# Nanobody substitutions against an S24 family peptidase

The target is the S24 family peptidase of Fructilactobacillus sanfranciscensis.

Target sequence: MNKQKQLIDKLVVKNGNYFVLSCIDNSMEPTIANGSQVVVHEQPDAENGQIAVVLFEDENTATLKRIKKTKTGVILTSDNSEYEPIILNKDKRGHILGIVKMEMKRF

Starting nanobody, numbered sequentially along its chain: QVQLVESGGGLVQPGGSLRLSCAASGFTISDYFMGWYRQAPGKQRELVARFGIAGGTNYADSVKGRFTISGDNAKNTVYLQMNSLKPEDTAVYYCNALNLGQIQGPGVKQYWGQGTQVTVSS

Computed backbone of the complex, before any changes:
């Protein structure tokens, strides 16, 4: 199981700056279903409205969030309204690892 | 056992160059986001450069054009070529490996090296 996921990720990576992740997260529902795979374009930043892969430095976690840029910083929002926005700043630092381009359904 | 071993730090004059190496064992570097962070006394640790699993690179604004991250899959080693060094580059440099197997699950793991000191001084 894990070897097959890694093989799929490597195949996608060889077709440009893309990689595939498994999503164990309902925070972007209904836009991205829990349990689906997403194709991510590897890049260090995102534009307003894009869904990004964000790594949080203070936690050993990464998540999918929608990017909202403001005059004072970046706000991470969830398409699932049950989740509160997260404000990135000097005390809550996150790194964008890429943006979601596609959701893939497994058969 | 995952292990990251840094080398190549030292004392260098302003304008000089150093190449840092990070030899990895216990995993294959092409499966990980590999990066270099640095921490100067009294400052937060900051990302210097990251080499992604798709081959992309990301650099801190302060080092763009001067530093280059690269990988050698045959040696399972990541490098940081540091050119045109400035006193502001003085810091402990840490190698980092990030396994991003799943989002928001137990699959996100980071591994760190012990650090190597870089001192840029006259």
């Amino acid at each position: 199981m894990n070897k097959q996921k890694q093989l799929i990720d490597k195949l996608v990576v060889k077709n440009g700056n893309y990689f595939v992740l498994s999503c164990i997260d309902n925070s972007m529902e209904p836009t991205i279903a829990n349990g689906s795979q997403v194709v991510v374009h590897e890049q260090p930043d995102a534009e307003n409205g894009q869904i990004a892969v964000v790594l949080f430095e203070d936690e050993n976690t990464a998540t999918l969030k929608r990017i909202k840029k403001t005059k004072t910083g970046v706000i991470l929002t969830s398409d699932n309204s049950e989740y509160e926005p997260i404000i990135l700043n000097k005390d809550k630092r996150g790194h964008i690892l890429g943006i979601v381009k596609m959701e893939m359904k497994r058969f | 056992q995952v292990q990251l071993v840094e080398s190549g730090g030292g004392l260098v004059q302003p304008g000089g160059s150093l190449r840092l190496s990070c030899a990895a064992s216990g995993f294959t570097i092409s499966d990980y986001f590999m990066g270099w962070y640095r921490q100067a006394p009294g400052k937060q640790r900051e990302l210097v450069a990251r080499f992604g699993i798709a081959g992309g690179t990301n650099y801190a604004d302060s080092v763009k054009g001067r530093f280059t991250i690269s990988g050698d899959n045959a040696k399972n080693t990541v490098y940081l070529q540091m050119n045109s060094l400035k006193p502001e580059d003085t810091a402990v440099y840490y190698c980092n490996a990030l396994n991003l197997g799943q989002i928001q699950g137990p699959g996100v793991k980071q591994y760190w090296g012990q650090g190597t000191q870089v001192t840029v001084s006259s």

All structures and effects described here are computed, not measured in experiments.

## CDR2 and CDR3 contacts

Q: With the starting nanobody as the template, the best design so far, what do G56Y in CDR2 and L100Y in CDR3 do?

A: They bring a large predicted loss. In the template, G56's backbone hydrogen-bonds to target E42 and L100 packs against target L97. The variant has no reliable pose, perhaps because tyrosine crowds one or both sites.

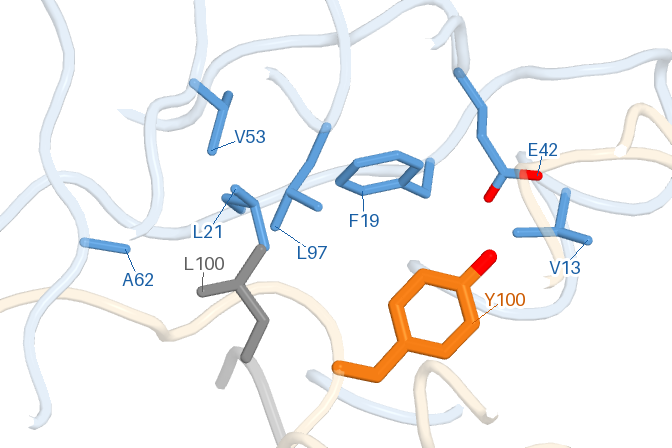
L100Y, overlaid on the template's pose near target F19, L21 and L97, with the old side chain gray, the new one orange and target residues blue. Throughout, dashed lines are the polar contacts of just the one model drawn; the discussion ignores those that don't recur across predictions.

Q: How does G55S in CDR2 fare with L98A and Q104S in CDR3?

A: The predicted loss is large, and placement becomes uncertain. G55 only grazes target E42, but L98 rests on target L55 and Q104 hydrogen-bonds to target D25 and T63. The shorter replacements may not reach those partners.

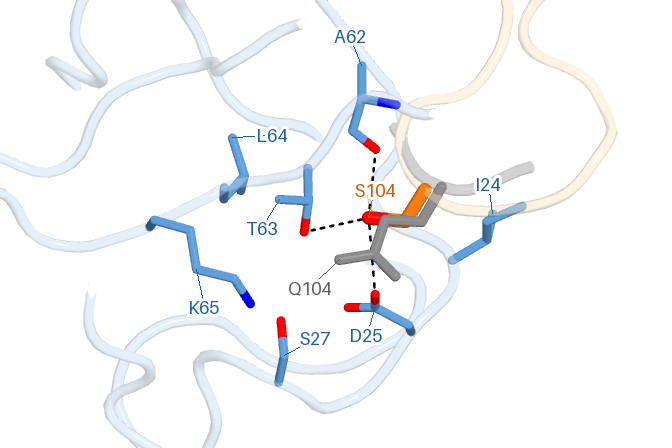
Q104S near target D25, A62 and T63.

Q: What follows from I53F and N58S in CDR2 plus V108L in CDR3?

A: A predicted loss. The original residues lie against target F19, P44 and N60/T61, respectively. With no dependable pose for the variant, the cause remains open.

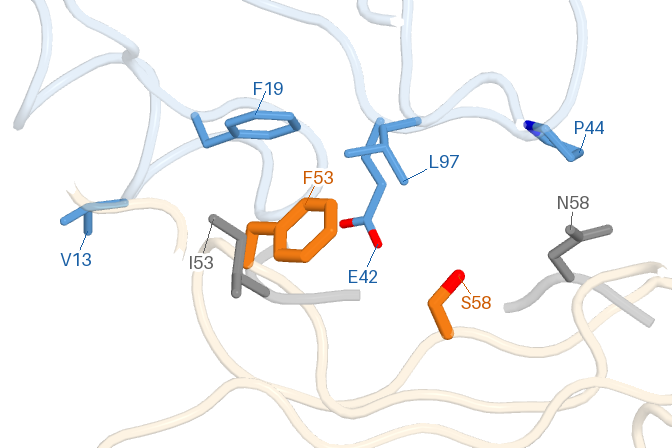
I53F and N58S near target F19, E42 and P44.

Q: What about L98M, G101Q and K109F, all in CDR3?

A: Predicted binding is essentially unchanged, so the template stays. M98 keeps target L55 and adds L97, while Q101 and F109 contribute little contact. Elsewhere, gains and losses may cancel: A54 gains target Y18, for example, but L100 leaves target L97.

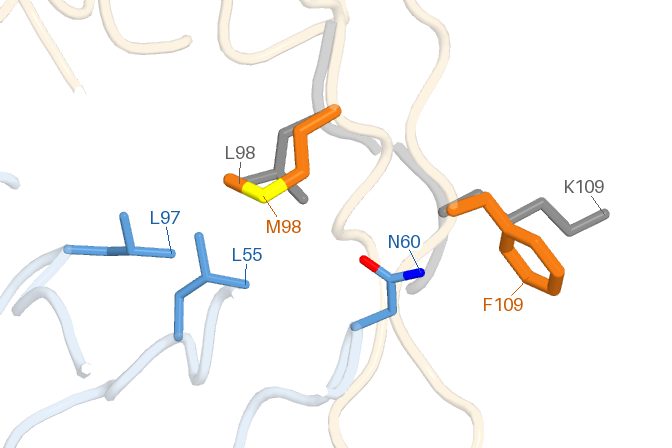
L98M and K109F with target L55, N60 and L97.

Q: How do the CDR3 substitutions L98F, I103Y and G105F compare?

A: They give a predicted gain and become the template. F98 spans target L55 and L97, a nonpolar patch suited to its ring. Y103 lies on target I24, giving up isoleucine's contacts with L21, S22 and A62–L64. F105 has no consistent partner, while L100 gains target F19. No single substitution can be credited.

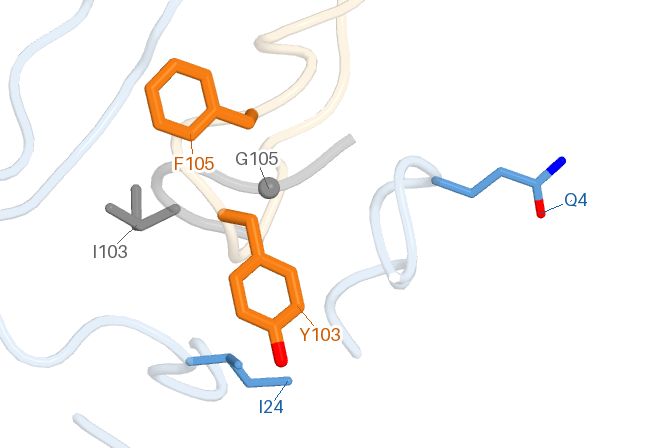
I103Y and G105F near target Q4 and I24, with the old binder overlaid on the new pose.

## Around target F19 and E42

Q: What happens with I53L, G56S and L100M?

A: Mild as they look, they cause a large predicted loss and leave no reliable pose. I53 and L100 both touch target F19 in the template, and G56's backbone bonds to target E42. Shape may matter here as much as hydrophobicity.

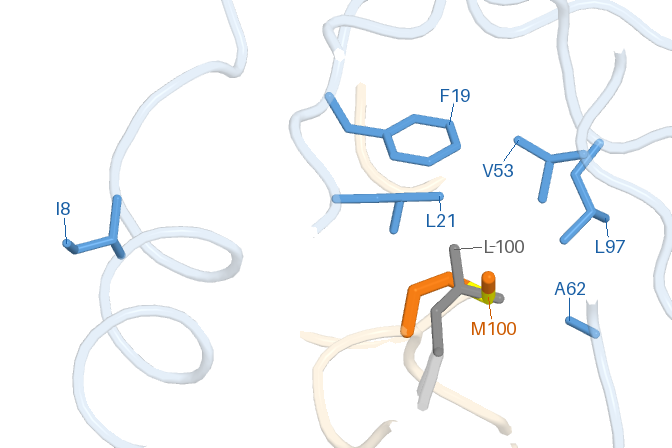
L100M near target F19, L21 and L97.

Q: What is the effect of A54Y in CDR2 with G101L in CDR3?

A: A large loss is predicted. Y54 gains target F19 and a hydrogen bond to target Y18's backbone, and L101 also reaches F19. However, I53 loses F19 and V108 stops packing against target N60. The newcomers may displace better-fitting contacts.

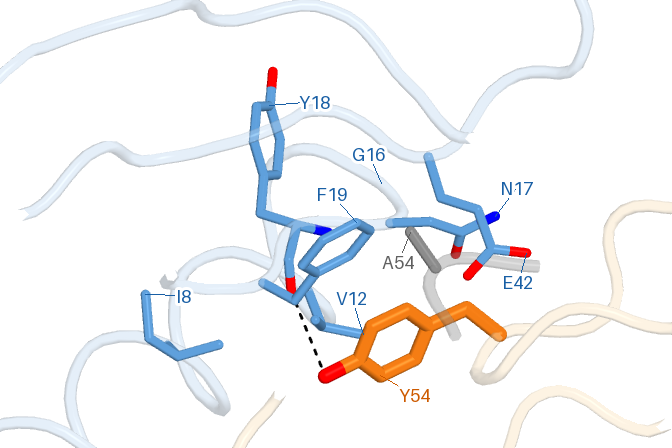
A54Y beside target N17, Y18, F19 and E42.

Q: How does T57I in CDR2 combine with Q102A and Q104D in CDR3?

A: The result is a predicted loss. All three original residues touch the target little in this template, but the pose shifts. D104 meets target I24 and framework R45 forms a salt bridge with target E57, while F33 loses target F19 and L97 and framework L47 loses target H95. That lost packing may outweigh the additions.

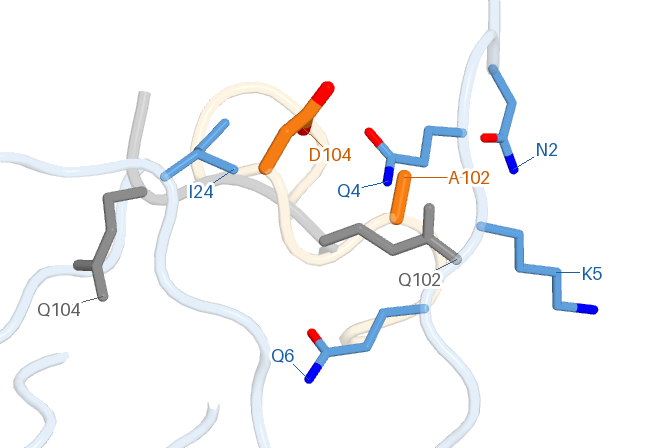
Q102A and Q104D near target N2, Q6 and I24, with the old binder overlaid on the new pose.

Q: What does Y32F in CDR1 do alongside I53W and L100V?

A: Together they produce a large predicted loss, with no trustworthy pose. Y32 has no regular partner, so suspicion falls on enlarging I53 and shortening L100, both against target F19.

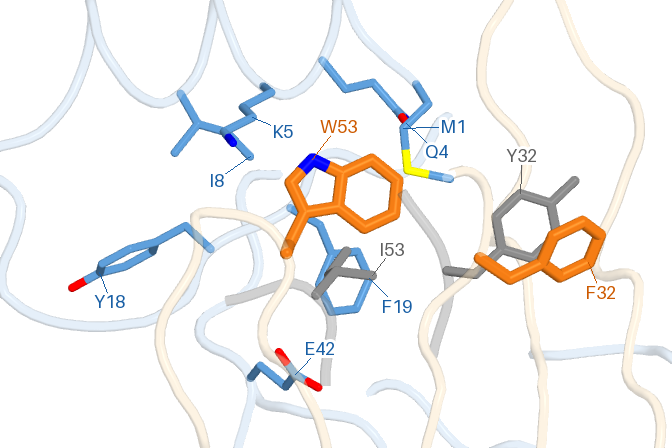
I53W and Y32F near target I8, F19 and E42.

Q: And L100D with P106A in CDR3?

A: The predicted loss is large, and the pose is unresolved. P106 makes no lasting contact, whereas L100 sits among target F19, L21 and L97. Burying aspartate's charge there would probably be costly.

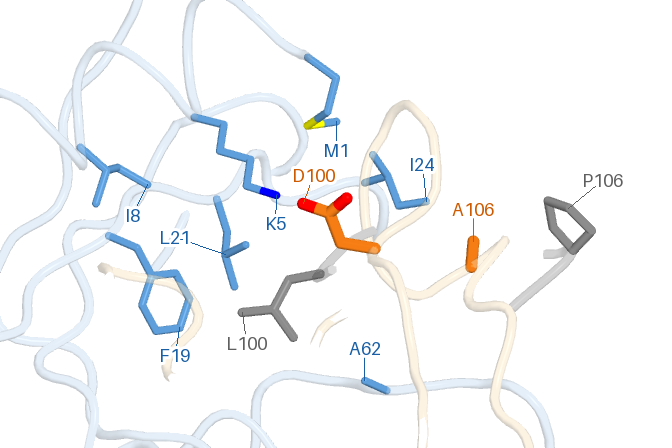
L100D and P106A near target F19, L21 and A62.

Q: What comes of F33W in CDR1 and N58Y in CDR2?

A: A predicted gain makes this the new template. W33 retains target F19 and L97 and adds a hydrogen bond to target E42, which tryptophan's ring NH can donate and phenylalanine cannot. Y58 offers target P44 a broader surface than asparagine does. Either may help, although L100 loses target F19.

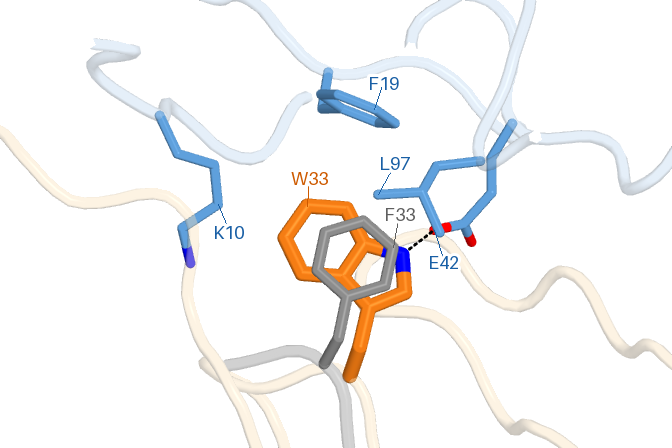
F33W with target F19, E42 and L97.

Q: How do G52R and I53Y in CDR2 fare with Q102M in CDR3?

A: They lead to a large predicted loss. R52 forms a salt bridge with target E42, but Y53 loses target F19 and E42, A54 loses target N17 and E42, and M102 finds no stable partner. The charge pair apparently cannot repay the disrupted CDR2 fit.

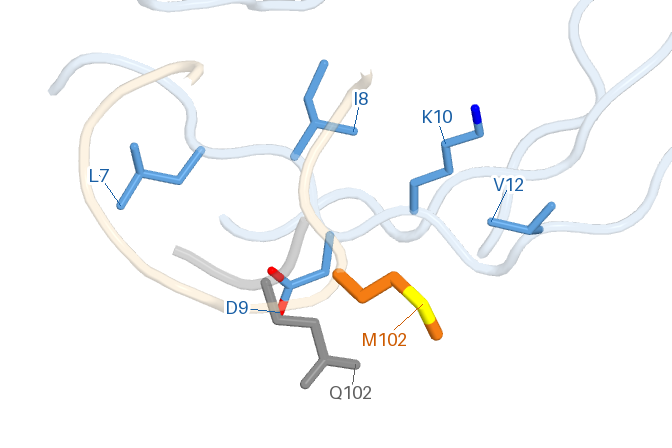
Q102M near target L7, I8 and D9.

Q: What changes with A54L and G56A in CDR2 and P106S in CDR3?

A: This variant shows a predicted gain and becomes the template. L54 keeps alanine's partners and adds target K10, F19 and a backbone hydrogen bond to N17. A56 preserves the backbone bond to target E42 and now packs against it too. S106, like proline, only brushes the target, so the closer CDR2 fit is the likelier cause.

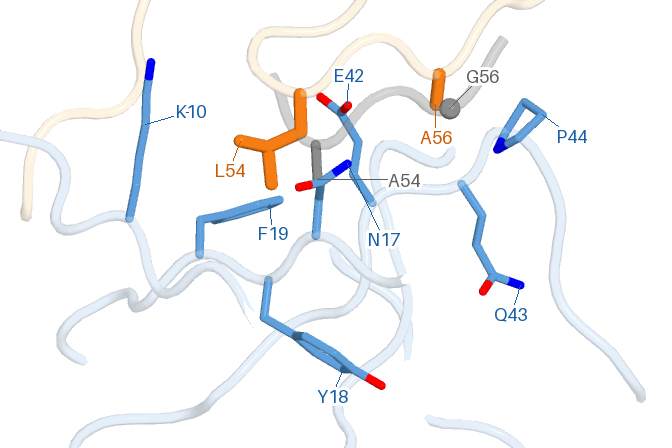
A54L and G56A with target K10, N17, F19 and E42.

## CDR3 and the CDR2 flanks

Q: What do T57I, Q102A and Q104D do on this template?

A: Predicted binding stays about level, and the template is kept. I57, like threonine, grazes target P44. Position 102 loses target L7, and position 104 loses target C23 and L64, so those contacts seem dispensable. The same trio's earlier loss suggests that background matters.

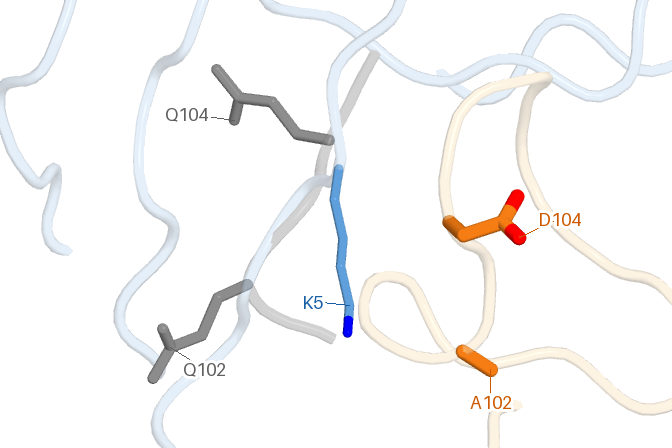
Q104D and Q102A near target K5, with the old binder overlaid on the new pose.

Q: What results from R50L in CDR2 with Q104G and F105P?

A: A large predicted loss. Position 50 touches the target only lightly either way. G104 loses target C23 and L64, P105 loses the backbone hydrogen bond with target A62, and R45 loses its bond to target R93. Proline lacks a backbone NH and, next to flexible glycine, may reshape CDR3.

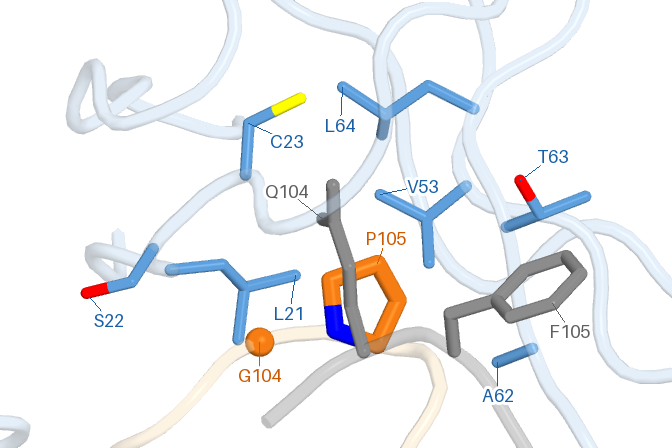
Q104G and F105P near target C23, A62 and L64.

Q: How does Y58Q with F105I compare?

A: It registers a predicted loss. Q58 still meets target P44, but without a ring. I105 touches target D25 and trades the backbone pairing with target A62 for a bond to T61. Either change could be responsible.

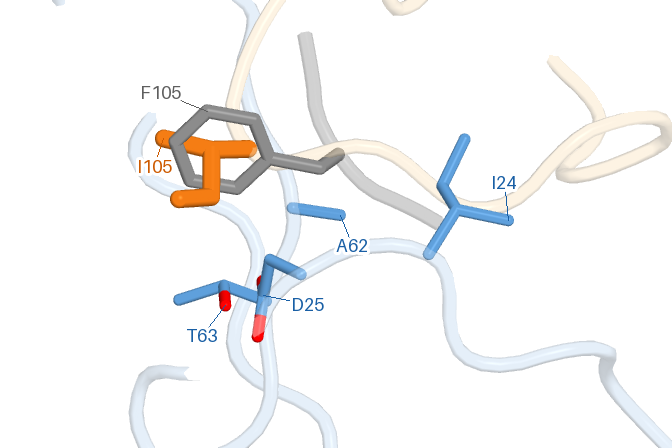
F105I near target D25, A62 and T63.

Q: What about F98R and G101S in CDR3?

A: A large loss is predicted, with no reliable placement. G101 only skims target I8 and L21, while F98 covers target L55 and L97. Charged arginine probably suits those leucines poorly.

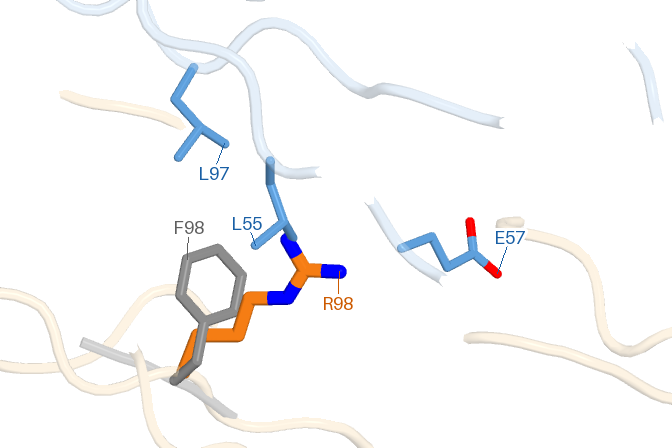
F98R, overlaid on the template's pose near target L55, E57 and L97.

Q: What do G52D, Y58R and F105V do together?

A: They incur a large predicted loss and yield no credible pose. Aspartate at 52 could repel nearby target E42, arginine removes the ring on target P44, and branched valine might disturb the backbone pairing with target A62.

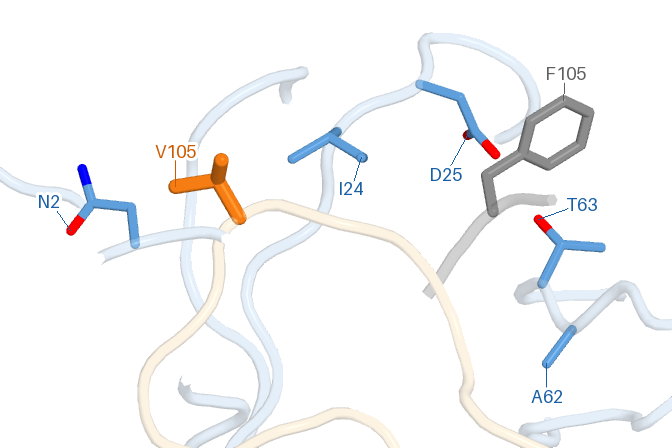
F105V, overlaid on the template's pose near target D25, A62 and T63.

## The whole interface

The best design carries F33W, A54L, G56A, N58Y, L98F, I103Y, G105F and P106S. It shows a large predicted gain over the start, with a confidently modelled interface.

Its sequence: QVQLVESGGGLVQPGGSLRLSCAASGFTISDYWMGWYRQAPGKQRELVARFGILGATYYADSVKGRFTISGDNAKNTVYLQMNSLKPEDTAVYYCNAFNLGQYQFSGVKQYWGQGTQVTVSS

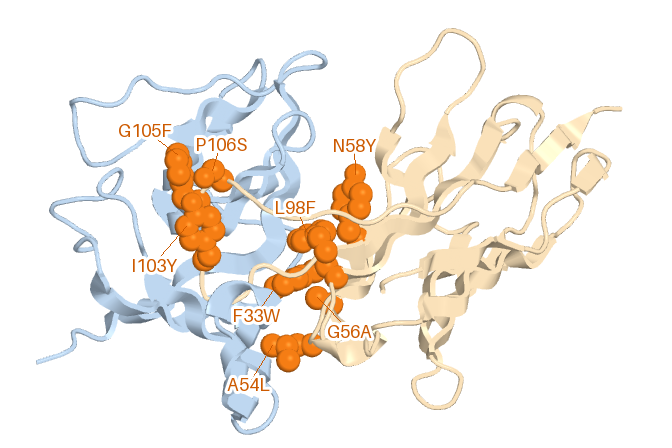
The final complex, with the target pale blue, the binder pale orange and side chains that differ from the start as orange spheres.

The predictions favor nonpolar cover for target F19, L21, L55 and L97, supplied by binder W33, I53, F98 and L100. Target E42 is served by W33's ring NH and the backbone of binder residues 53–56, with leucine at 54 and small residues at 52, 55 and 56. Aromatic Y58 and Y103 rest on target P44 and I24. The backbones of F105, G107 and V108 pair with target A62 and N60, while framework Y37, R45 and L47 meet target E57, R93 and H95.

Substitutions always come in groups here, so the cautions are inferences. The predictions favor keeping I53, L100 and F105, and avoiding charge at 52, 98 and 100, tyrosine at 54 or 56, and new contacts that come at the cost of the packing around target F19.